User: The target is a bacterial monooxygenase.

Target sequence: MITAVVRYKLPSQIDHATCREHFHKIAPNFREVTGLISKHFVWSQSGWAGGVYQWEGIEDAKAFYTGPWLDGIIQRYGMKPQIDLYEVFAVTDNTSGKVELFKETVASK

Starting antibody Fv, with heavy (HC) and light (LC) chains each numbered sequentially: VH: QVQLVQSGAEVKKPGSSVKVSCKASGYTFINYIISWVRQAPGQGLEWIGGILLNRGRTNYNAKFQGRVTITVDKSTTTAYMELSSLRSEDTAVYFCARRDLGVEVHGPLVWGQGTTVTVSS VL: DIQMTQSPSSLSASVGDRVTITCKASQSIEYGVAWYQQKPGKAPKFLIYADEYYGSGVPDRFSGSGSGTDFTLTISSLQPEDFATYFCQQDEGTRLTFGQGTKLEIK

Co-folded model of the target and the binder:
Amino acid sequence: MITAVVRYKLPSQIDHATCREHFHKIAPNFREVTGLISKHFVWSQSGWAGGVYQWEGIEDAKAFYTGPWLDGIIQRYGMKPQIDLYEVFAVTDNTSGKVELFKETVASK
Amino acid sequence: QVQLVQSGAEVKKPGSSVKVSCKASGYTFINYIISWVRQAPGQGLEWIGGILLNRGRTNYNAKFQGRVTITVDKSTTTAYMELSSLRSEDTAVYFCARRDLGVEVHGPLVWGQGTTVTVSS
Amino acid sequence: DIQMTQSPSSLSASVGDRVTITCKASQSIEYGVAWYQQKPGKAPKFLIYADEYYGSGVPDRFSGSGSGTDFTLTISSLQPEDFATYFCQQDEGTRLTFGQGTKLEIK
């Protein structure tokens, strides 16, 4: 399991309401993205926005972040996004009451 | 620009099968759905089914239960729809359509040109 | 499954007219709907999603609006090339749902 943290600075013409409305309209298009478990579409009072992604594996994440999504981000926000990938060692999910523990990924890295 | 090119028109007898191809050209991206939609003469658009390219996962309209198979050949970027046990009411134009997933703008359908399938005795 | 019902099924209008085509969903749609134009013998062409995502080369006389269950495509001043059939569309993952279509004919 991989967590990806993606951040970009909103240009001045994209305020909080515009950001929220855009995320509401595009969020359904992330259904069925290969290997994507979940995405949180996020906004900060600092004027940064982005997404926090949970991926099944690193290969699907890398393929996604190097594909058409990247071009769209650069086009809309006028900047290259900051993308940080994290290997997940454990998940505590209090909604289900479950704790998942992960071993290291296979040495394909 | 992504373009979808479909195979040519087909004339079939009742009880036979048809296999329509849909080849993608231009930019290749692994996160997309190929959907199949048909339009009978003078009728609206009817969704047949779809396939997630990378995982090969299919979903079908229950109306076509047991008669339709959707596949993809990733090496040629070609999707296929095979409809068996053809009936006269299967006479229609068959379209493939592609939707890219996870794009920052809305992912509209990109349509093939359509394939006319005529089922007659 | 969400059903989409378009009205009217057909419409006669003159060049320069303002026309409105509606699409009603059987359940609330939080995101928006897509609109397509189809000419005889051709594949559908994407026009607009919701109120702001235009297809390439789509003129600004086309506008989309609506929320919840009621959605509208408006053509502010008809041109000769606008006589076609129009469809609304929504999706649920891989499943596509279309309105039955609105045929726009020259008067």

All structures and effects here come from comparing predictions, with nothing measured.

Is the LC p.Tyr31Thr variant predicted to out-bind this baseline?

Reply: No, it roughly ties. In CDR-L1, threonine rests against target Pro28 as tyrosine does, suggesting that this contact needs no aromatic ring. The baseline stays.

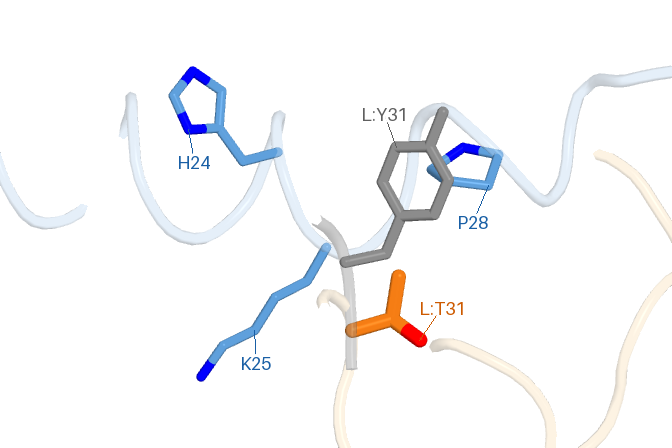
LC p.Tyr31Thr near target Lys25 and Pro28, with the old side chain gray, the new one orange and target residues blue. Here and below, any dashes link polar atoms that lie close in one sampled model; the discussion ignores those that don't recur across predictions.

User: True or false: HC p.Phe29Tyr with HC p.Gly102Asn loosens predicted binding.

Reply: True, greatly. In the baseline, HC Phe29 lies against target Gly67 and Pro68, while HC Gly102 in CDR-H3 hydrogen-bonds to target Asn29, backbone to backbone. The variant cannot be placed reliably. A side chain at HC 102 may obstruct that close approach, though neither substitution is tested alone.

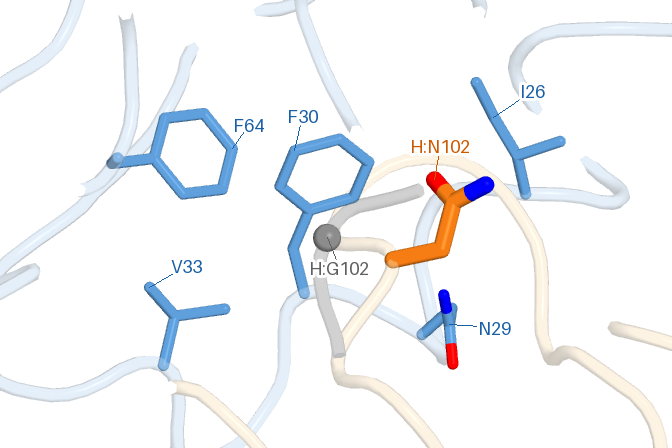
HC p.Gly102Asn laid onto the baseline pose, near target Asn29, Phe30 and Val33.

User: Could you check whether HC p.Tyr27Leu, p.Leu52Tyr and p.Gly102Glu with LC p.Tyr49Ile give a stronger predicted partner?

Reply: No, a far weaker one, with no dependable pose. The original residues meet target Pro68, Glu32, Asn29 and Lys25, respectively. Losing HC Gly102 is again a possible cause.

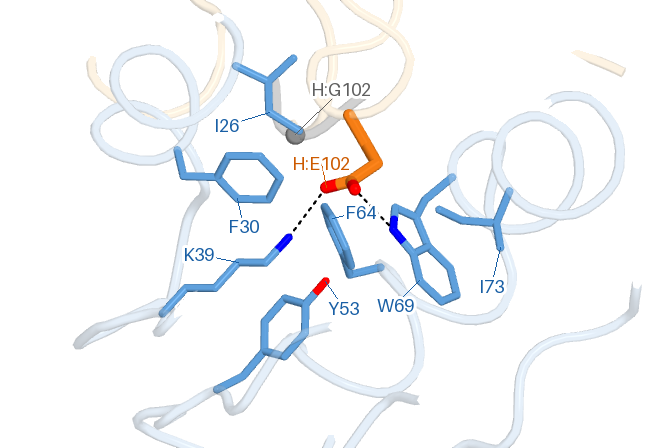
HC p.Gly102Glu near target Phe30, Lys39 and Trp69.

User: Do HC p.Val103Ser and p.Gly107Thr make a weaker binder?

Reply: It is predicted to be stronger, in fact, and becomes the baseline. Both original CDR-H3 residues only graze the target. HC Ser103 gains a backbone hydrogen bond to target Asn29, while HC Thr107 makes no lasting contact. Nearby, HC Glu104 trades a hydrogen bond to target His22 and contact with Gly72 for a salt bridge to target Lys39 and contact with Trp69.

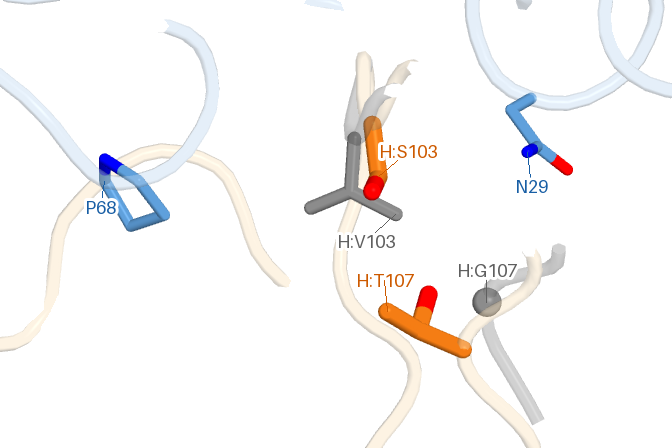
HC p.Val103Ser and p.Gly107Thr with target Asn29 and Pro68.

User: Do HC p.Gly102Lys and p.Ser103Lys improve binding?

Reply: No, predicted binding is much worse. Both baseline residues hydrogen-bond to target Asn29 through their backbones, and the variant has no reliable placement. Two long, positive side chains may not fit so near the target.

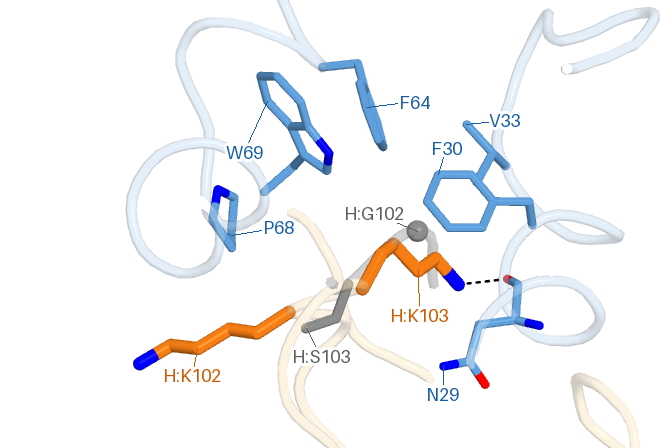
HC p.Gly102Lys and p.Ser103Lys near target Asn29, Phe30 and Pro68.

User: How would LC p.Tyr31Val, p.Asp51Gln, p.Tyr53Trp and p.Thr94Met change the interaction?

Reply: They are expected to weaken it. LC Val31 keeps the contacts with target Lys25 and Pro28, and LC 94 remains peripheral. In CDR-L2, however, Gln51 loses the salt bridge to target Lys25, and Trp53 gives up a hydrogen bond to target His22 while gaining contact with target Ile26. These polar losses plausibly contribute.

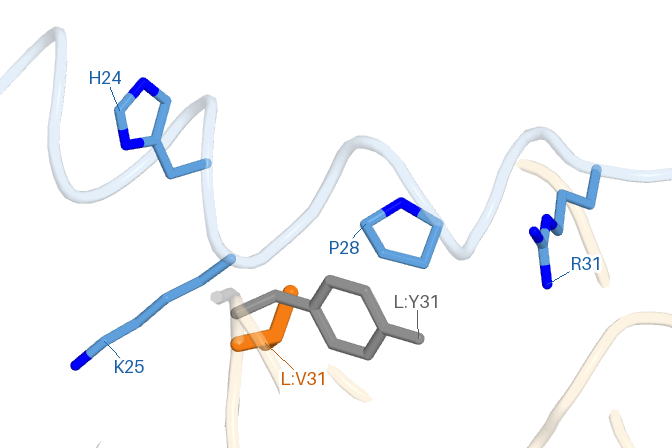
LC p.Tyr31Val near target Lys25 and Pro28.

User: Can LC p.Tyr49Asp with LC p.Glu52Gln out-bind the baseline?

Reply: No, it is predicted to fall far short, and its pose is uncertain. In the baseline, framework residue LC Tyr49 lies against target Lys25 and hydrogen-bonds to its backbone, while LC Glu52 pairs with its charge. Replacing both probably undermines the hold on that lysine.

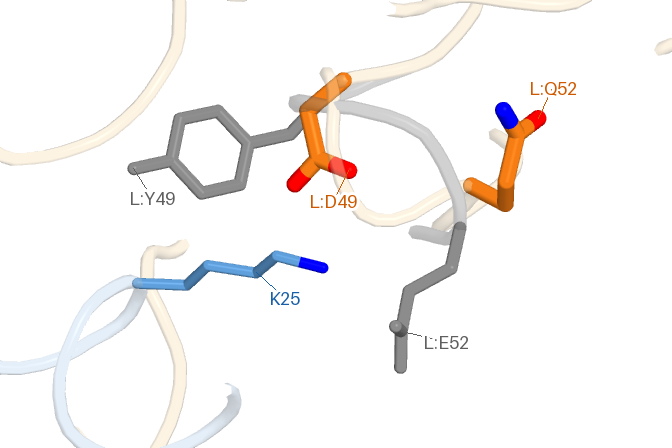
LC p.Tyr49Asp and p.Glu52Gln laid onto the baseline pose beside target Lys25.

User: True or false: HC p.Ser103Val alone gives looser predicted binding.

Reply: True. Valine touches target Pro68 but loses the backbone hydrogen bond to target Asn29, and HC Glu104 lets go of target Lys39 and Trp69. This reversal suggests that serine helps in this baseline, perhaps by shaping the loop.

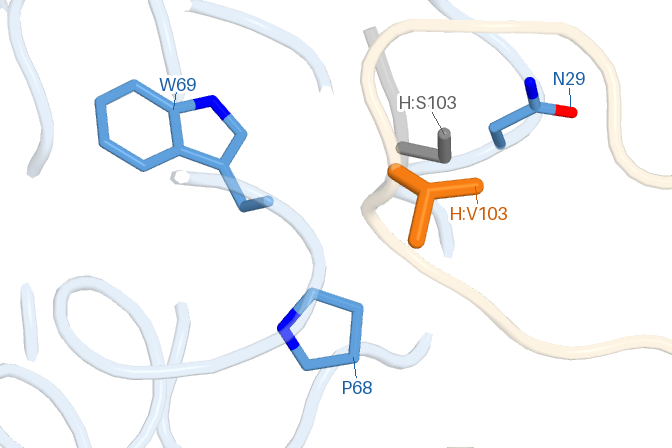
HC p.Ser103Val near target Asn29, Pro68 and Trp69.

User: Could you check whether HC p.Arg55Lys and p.Glu104Leu make a stronger partner?

Reply: No, the prediction is a much weaker one. In the baseline, HC Arg55 and Glu104 form salt bridges with target Glu56 and Lys39, respectively. Lysine keeps its position's charge whereas leucine removes it, but without a trustworthy pose the cause stays open.

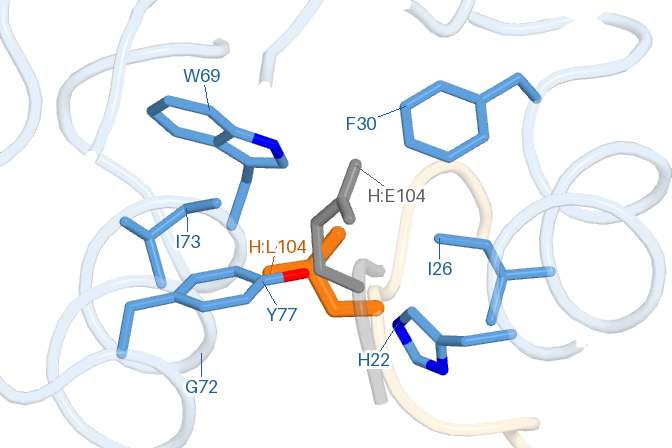
HC p.Glu104Leu near target His22, Trp69 and Ile73.

User: Does HC p.Glu104Val by itself make a weaker binder?

Reply: Yes, as modelled. Valine keeps the backbone hydrogen bond to target His22 and still nestles against target Trp69 and Ile73, but loses the Lys39 salt bridge and Phe30 contact. This partly hydrophobic site seems to reward glutamate's reach and polar tip.

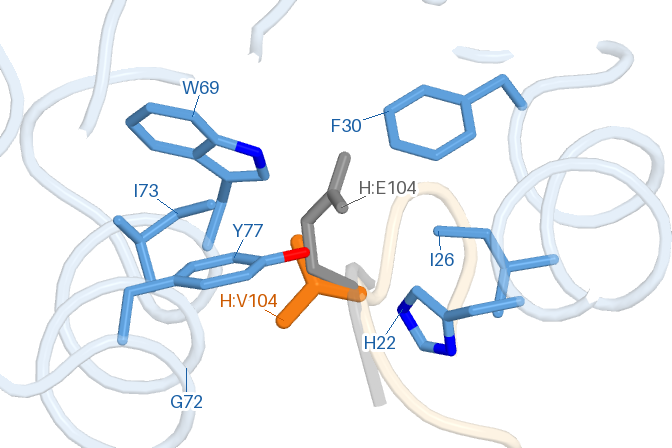
HC p.Glu104Val near target His22, Phe30 and Trp69.

User: Do HC p.Arg55Leu and p.Ser103Ile with LC p.Tyr49Trp and p.Thr94Lys improve binding?

Reply: No, computed binding is far worse. The first three positions originally engage target Glu56, Asn29 and Lys25, while LC Thr94 only brushes target Glu32. No credible pose emerges to show which change matters.

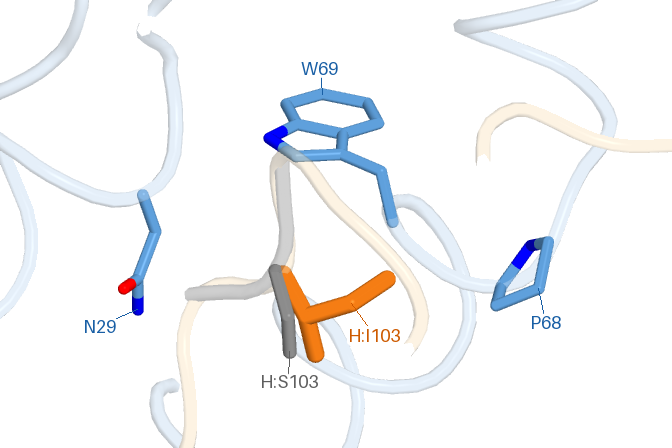
HC p.Ser103Ile near target Asn29, Pro68 and Trp69.

User: How would HC p.Gly102Thr with LC p.Tyr31Leu, p.Ala50Gln and p.Gly93Asp change the interaction?

Reply: They are predicted to weaken it sharply, leaving the pose unresolved. In the baseline, LC Tyr31 and Ala50 touch target Lys25, and LC Gly93 skims target Arg31 and Glu32. Branched threonine at HC 102 may disrupt the backbone bond to target Asn29, although the LC substitutions could also contribute.

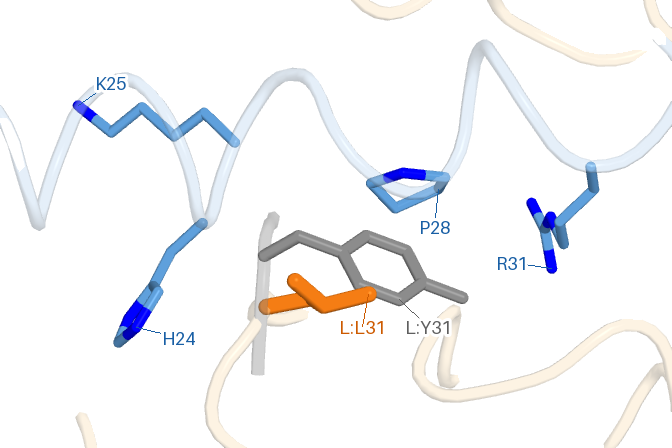
LC p.Tyr31Leu near target Lys25, Pro28 and Arg31.

User: Can HC p.Arg57Lys out-bind the baseline?

Reply: No, the prediction is about a tie, so the baseline stays. This CDR-H2 position loses its salt bridge to target Glu32 and finds no stable replacement, suggesting that the bridge adds little.

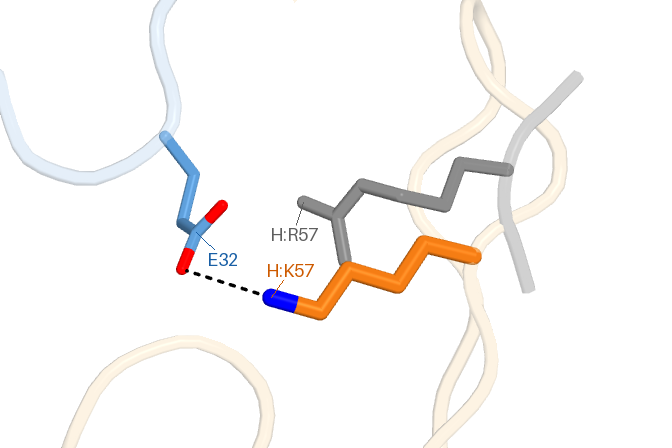
HC p.Arg57Lys with target Glu32.

User: True or false: HC p.Phe29Tyr, p.Ser103Val and p.His106Leu with LC p.Tyr31Thr loosen binding.

Reply: False; predicted binding tightens, and all four enter the baseline. HC Tyr29 meets target Gly67 and Pro68, and HC Leu106 settles against target Ile26 and Asn29, where neither predecessor holds a steady contact. LC Thr31 still touches target Pro28. HC Val103 now keeps the backbone bond to target Asn29, and HC Asp100 and Gly102 gain bonds to it. Together these gains may outweigh losses such as HC Glu104's bridge to target Lys39, but no single substitution can be credited.

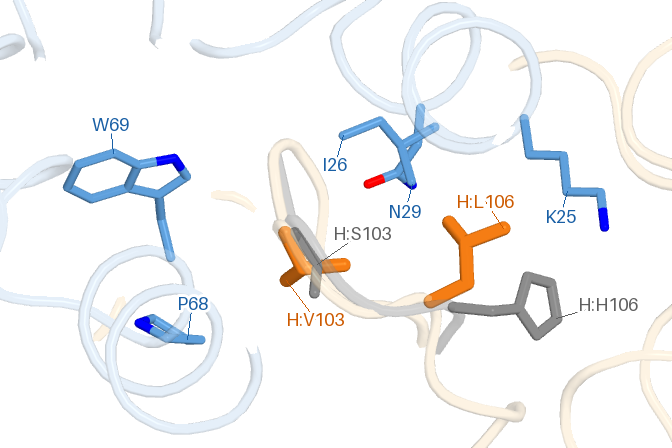
HC p.Ser103Val and p.His106Leu near target Ile26, Asn29 and Pro68.

User: Could you check whether HC p.Asn31Leu and p.Leu101Val give a stronger partner?

Reply: No, a far weaker one is predicted. In CDR-H1, Asn31 hydrogen-bonds to the backbone and side chain of target Thr34; leucine instead touches target Phe64. HC Val101 keeps contact with target Glu32 and adds Val33, so the lost hydrogen bonds seem the likelier cause.

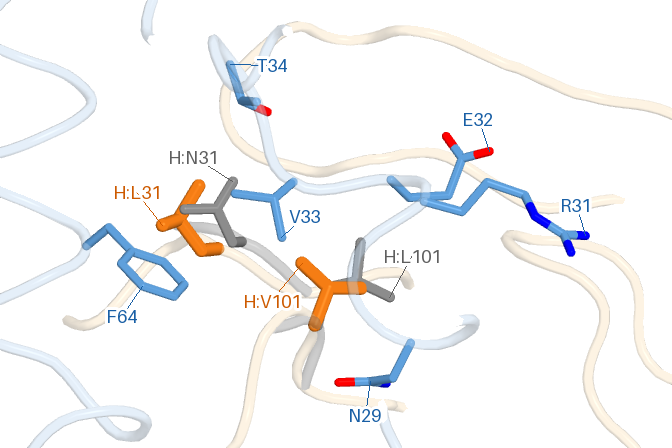
HC p.Asn31Leu and p.Leu101Val near target Glu32, Thr34 and Phe64.

User: Does HC p.Asn54Gly make a weaker binder?

Reply: It is actually predicted to be stronger, and becomes the baseline. Glycine gives up a hydrogen bond and most contact with target Thr34, while HC Leu52 gains contact with target Glu32. Added flexibility may let CDR-H2 settle better, but the contacts alone do not explain the gain.

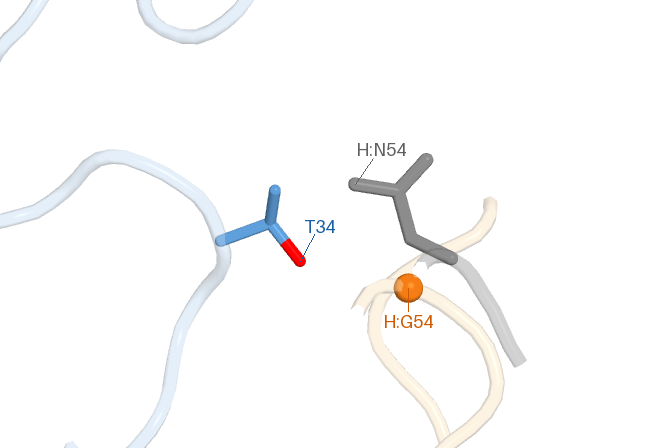
HC p.Asn54Gly beside target Thr34.

User: Which design ranks highest overall?

Reply: The current baseline, carrying HC p.Phe29Tyr, p.Asn54Gly, p.His106Leu and p.Gly107Thr with LC p.Tyr31Thr. Its predicted binding is far better than the starting design's, with moderate confidence in the interface.

Its sequence: VH: QVQLVQSGAEVKKPGSSVKVSCKASGYTYINYIISWVRQAPGQGLEWIGGILLGRGRTNYNAKFQGRVTITVDKSTTTAYMELSSLRSEDTAVYFCARRDLGVEVLTPLVWGQGTTVTVSS VL: DIQMTQSPSSLSASVGDRVTITCKASQSIETGVAWYQQKPGKAPKFLIYADEYYGSGVPDRFSGSGSGTDFTLTISSLQPEDFATYFCQQDEGTRLTFGQGTKLEIK

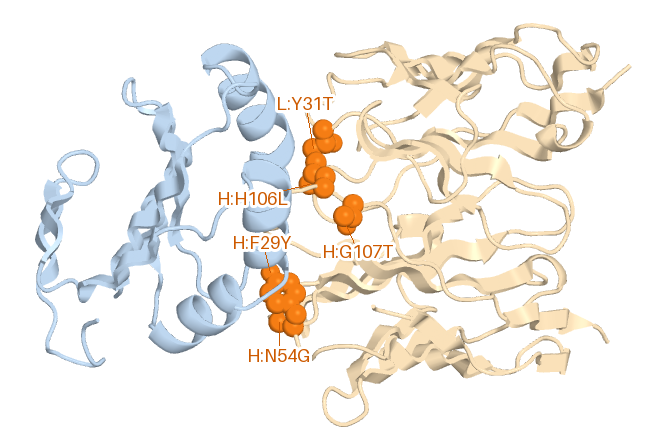
The whole final complex, with the target pale blue, the binder pale orange and side chains differing from the start as orange spheres.

User: What does this target want from a binder?

Reply: The predictions favor a CDR-H3 backbone that hydrogen-bonds to target Asn29, with glycine at HC 102. They favor glutamate at HC 104, which ends up bonded to target His22 and Tyr77, while the choice of serine or valine at HC 103 depends on context. The best combination also sets leucine at HC 106 against target Ile26 and aromatic rings at HC 27 and 29 against target Pro68.

Around that core, they favor a hydrogen-bonding asparagine at HC 31 for target Thr34, glycine at HC 54, and an acidic CDR-L2 residue such as Glu52 for target Lys25. LC 31 tolerates threonine, and HC 57 lysine.

They disfavor hydrophobic replacements at HC 104. Adding a side chain at HC 102, making HC 31 nonpolar or replacing LC Tyr49 also looks risky, though that evidence comes only from combined substitutions.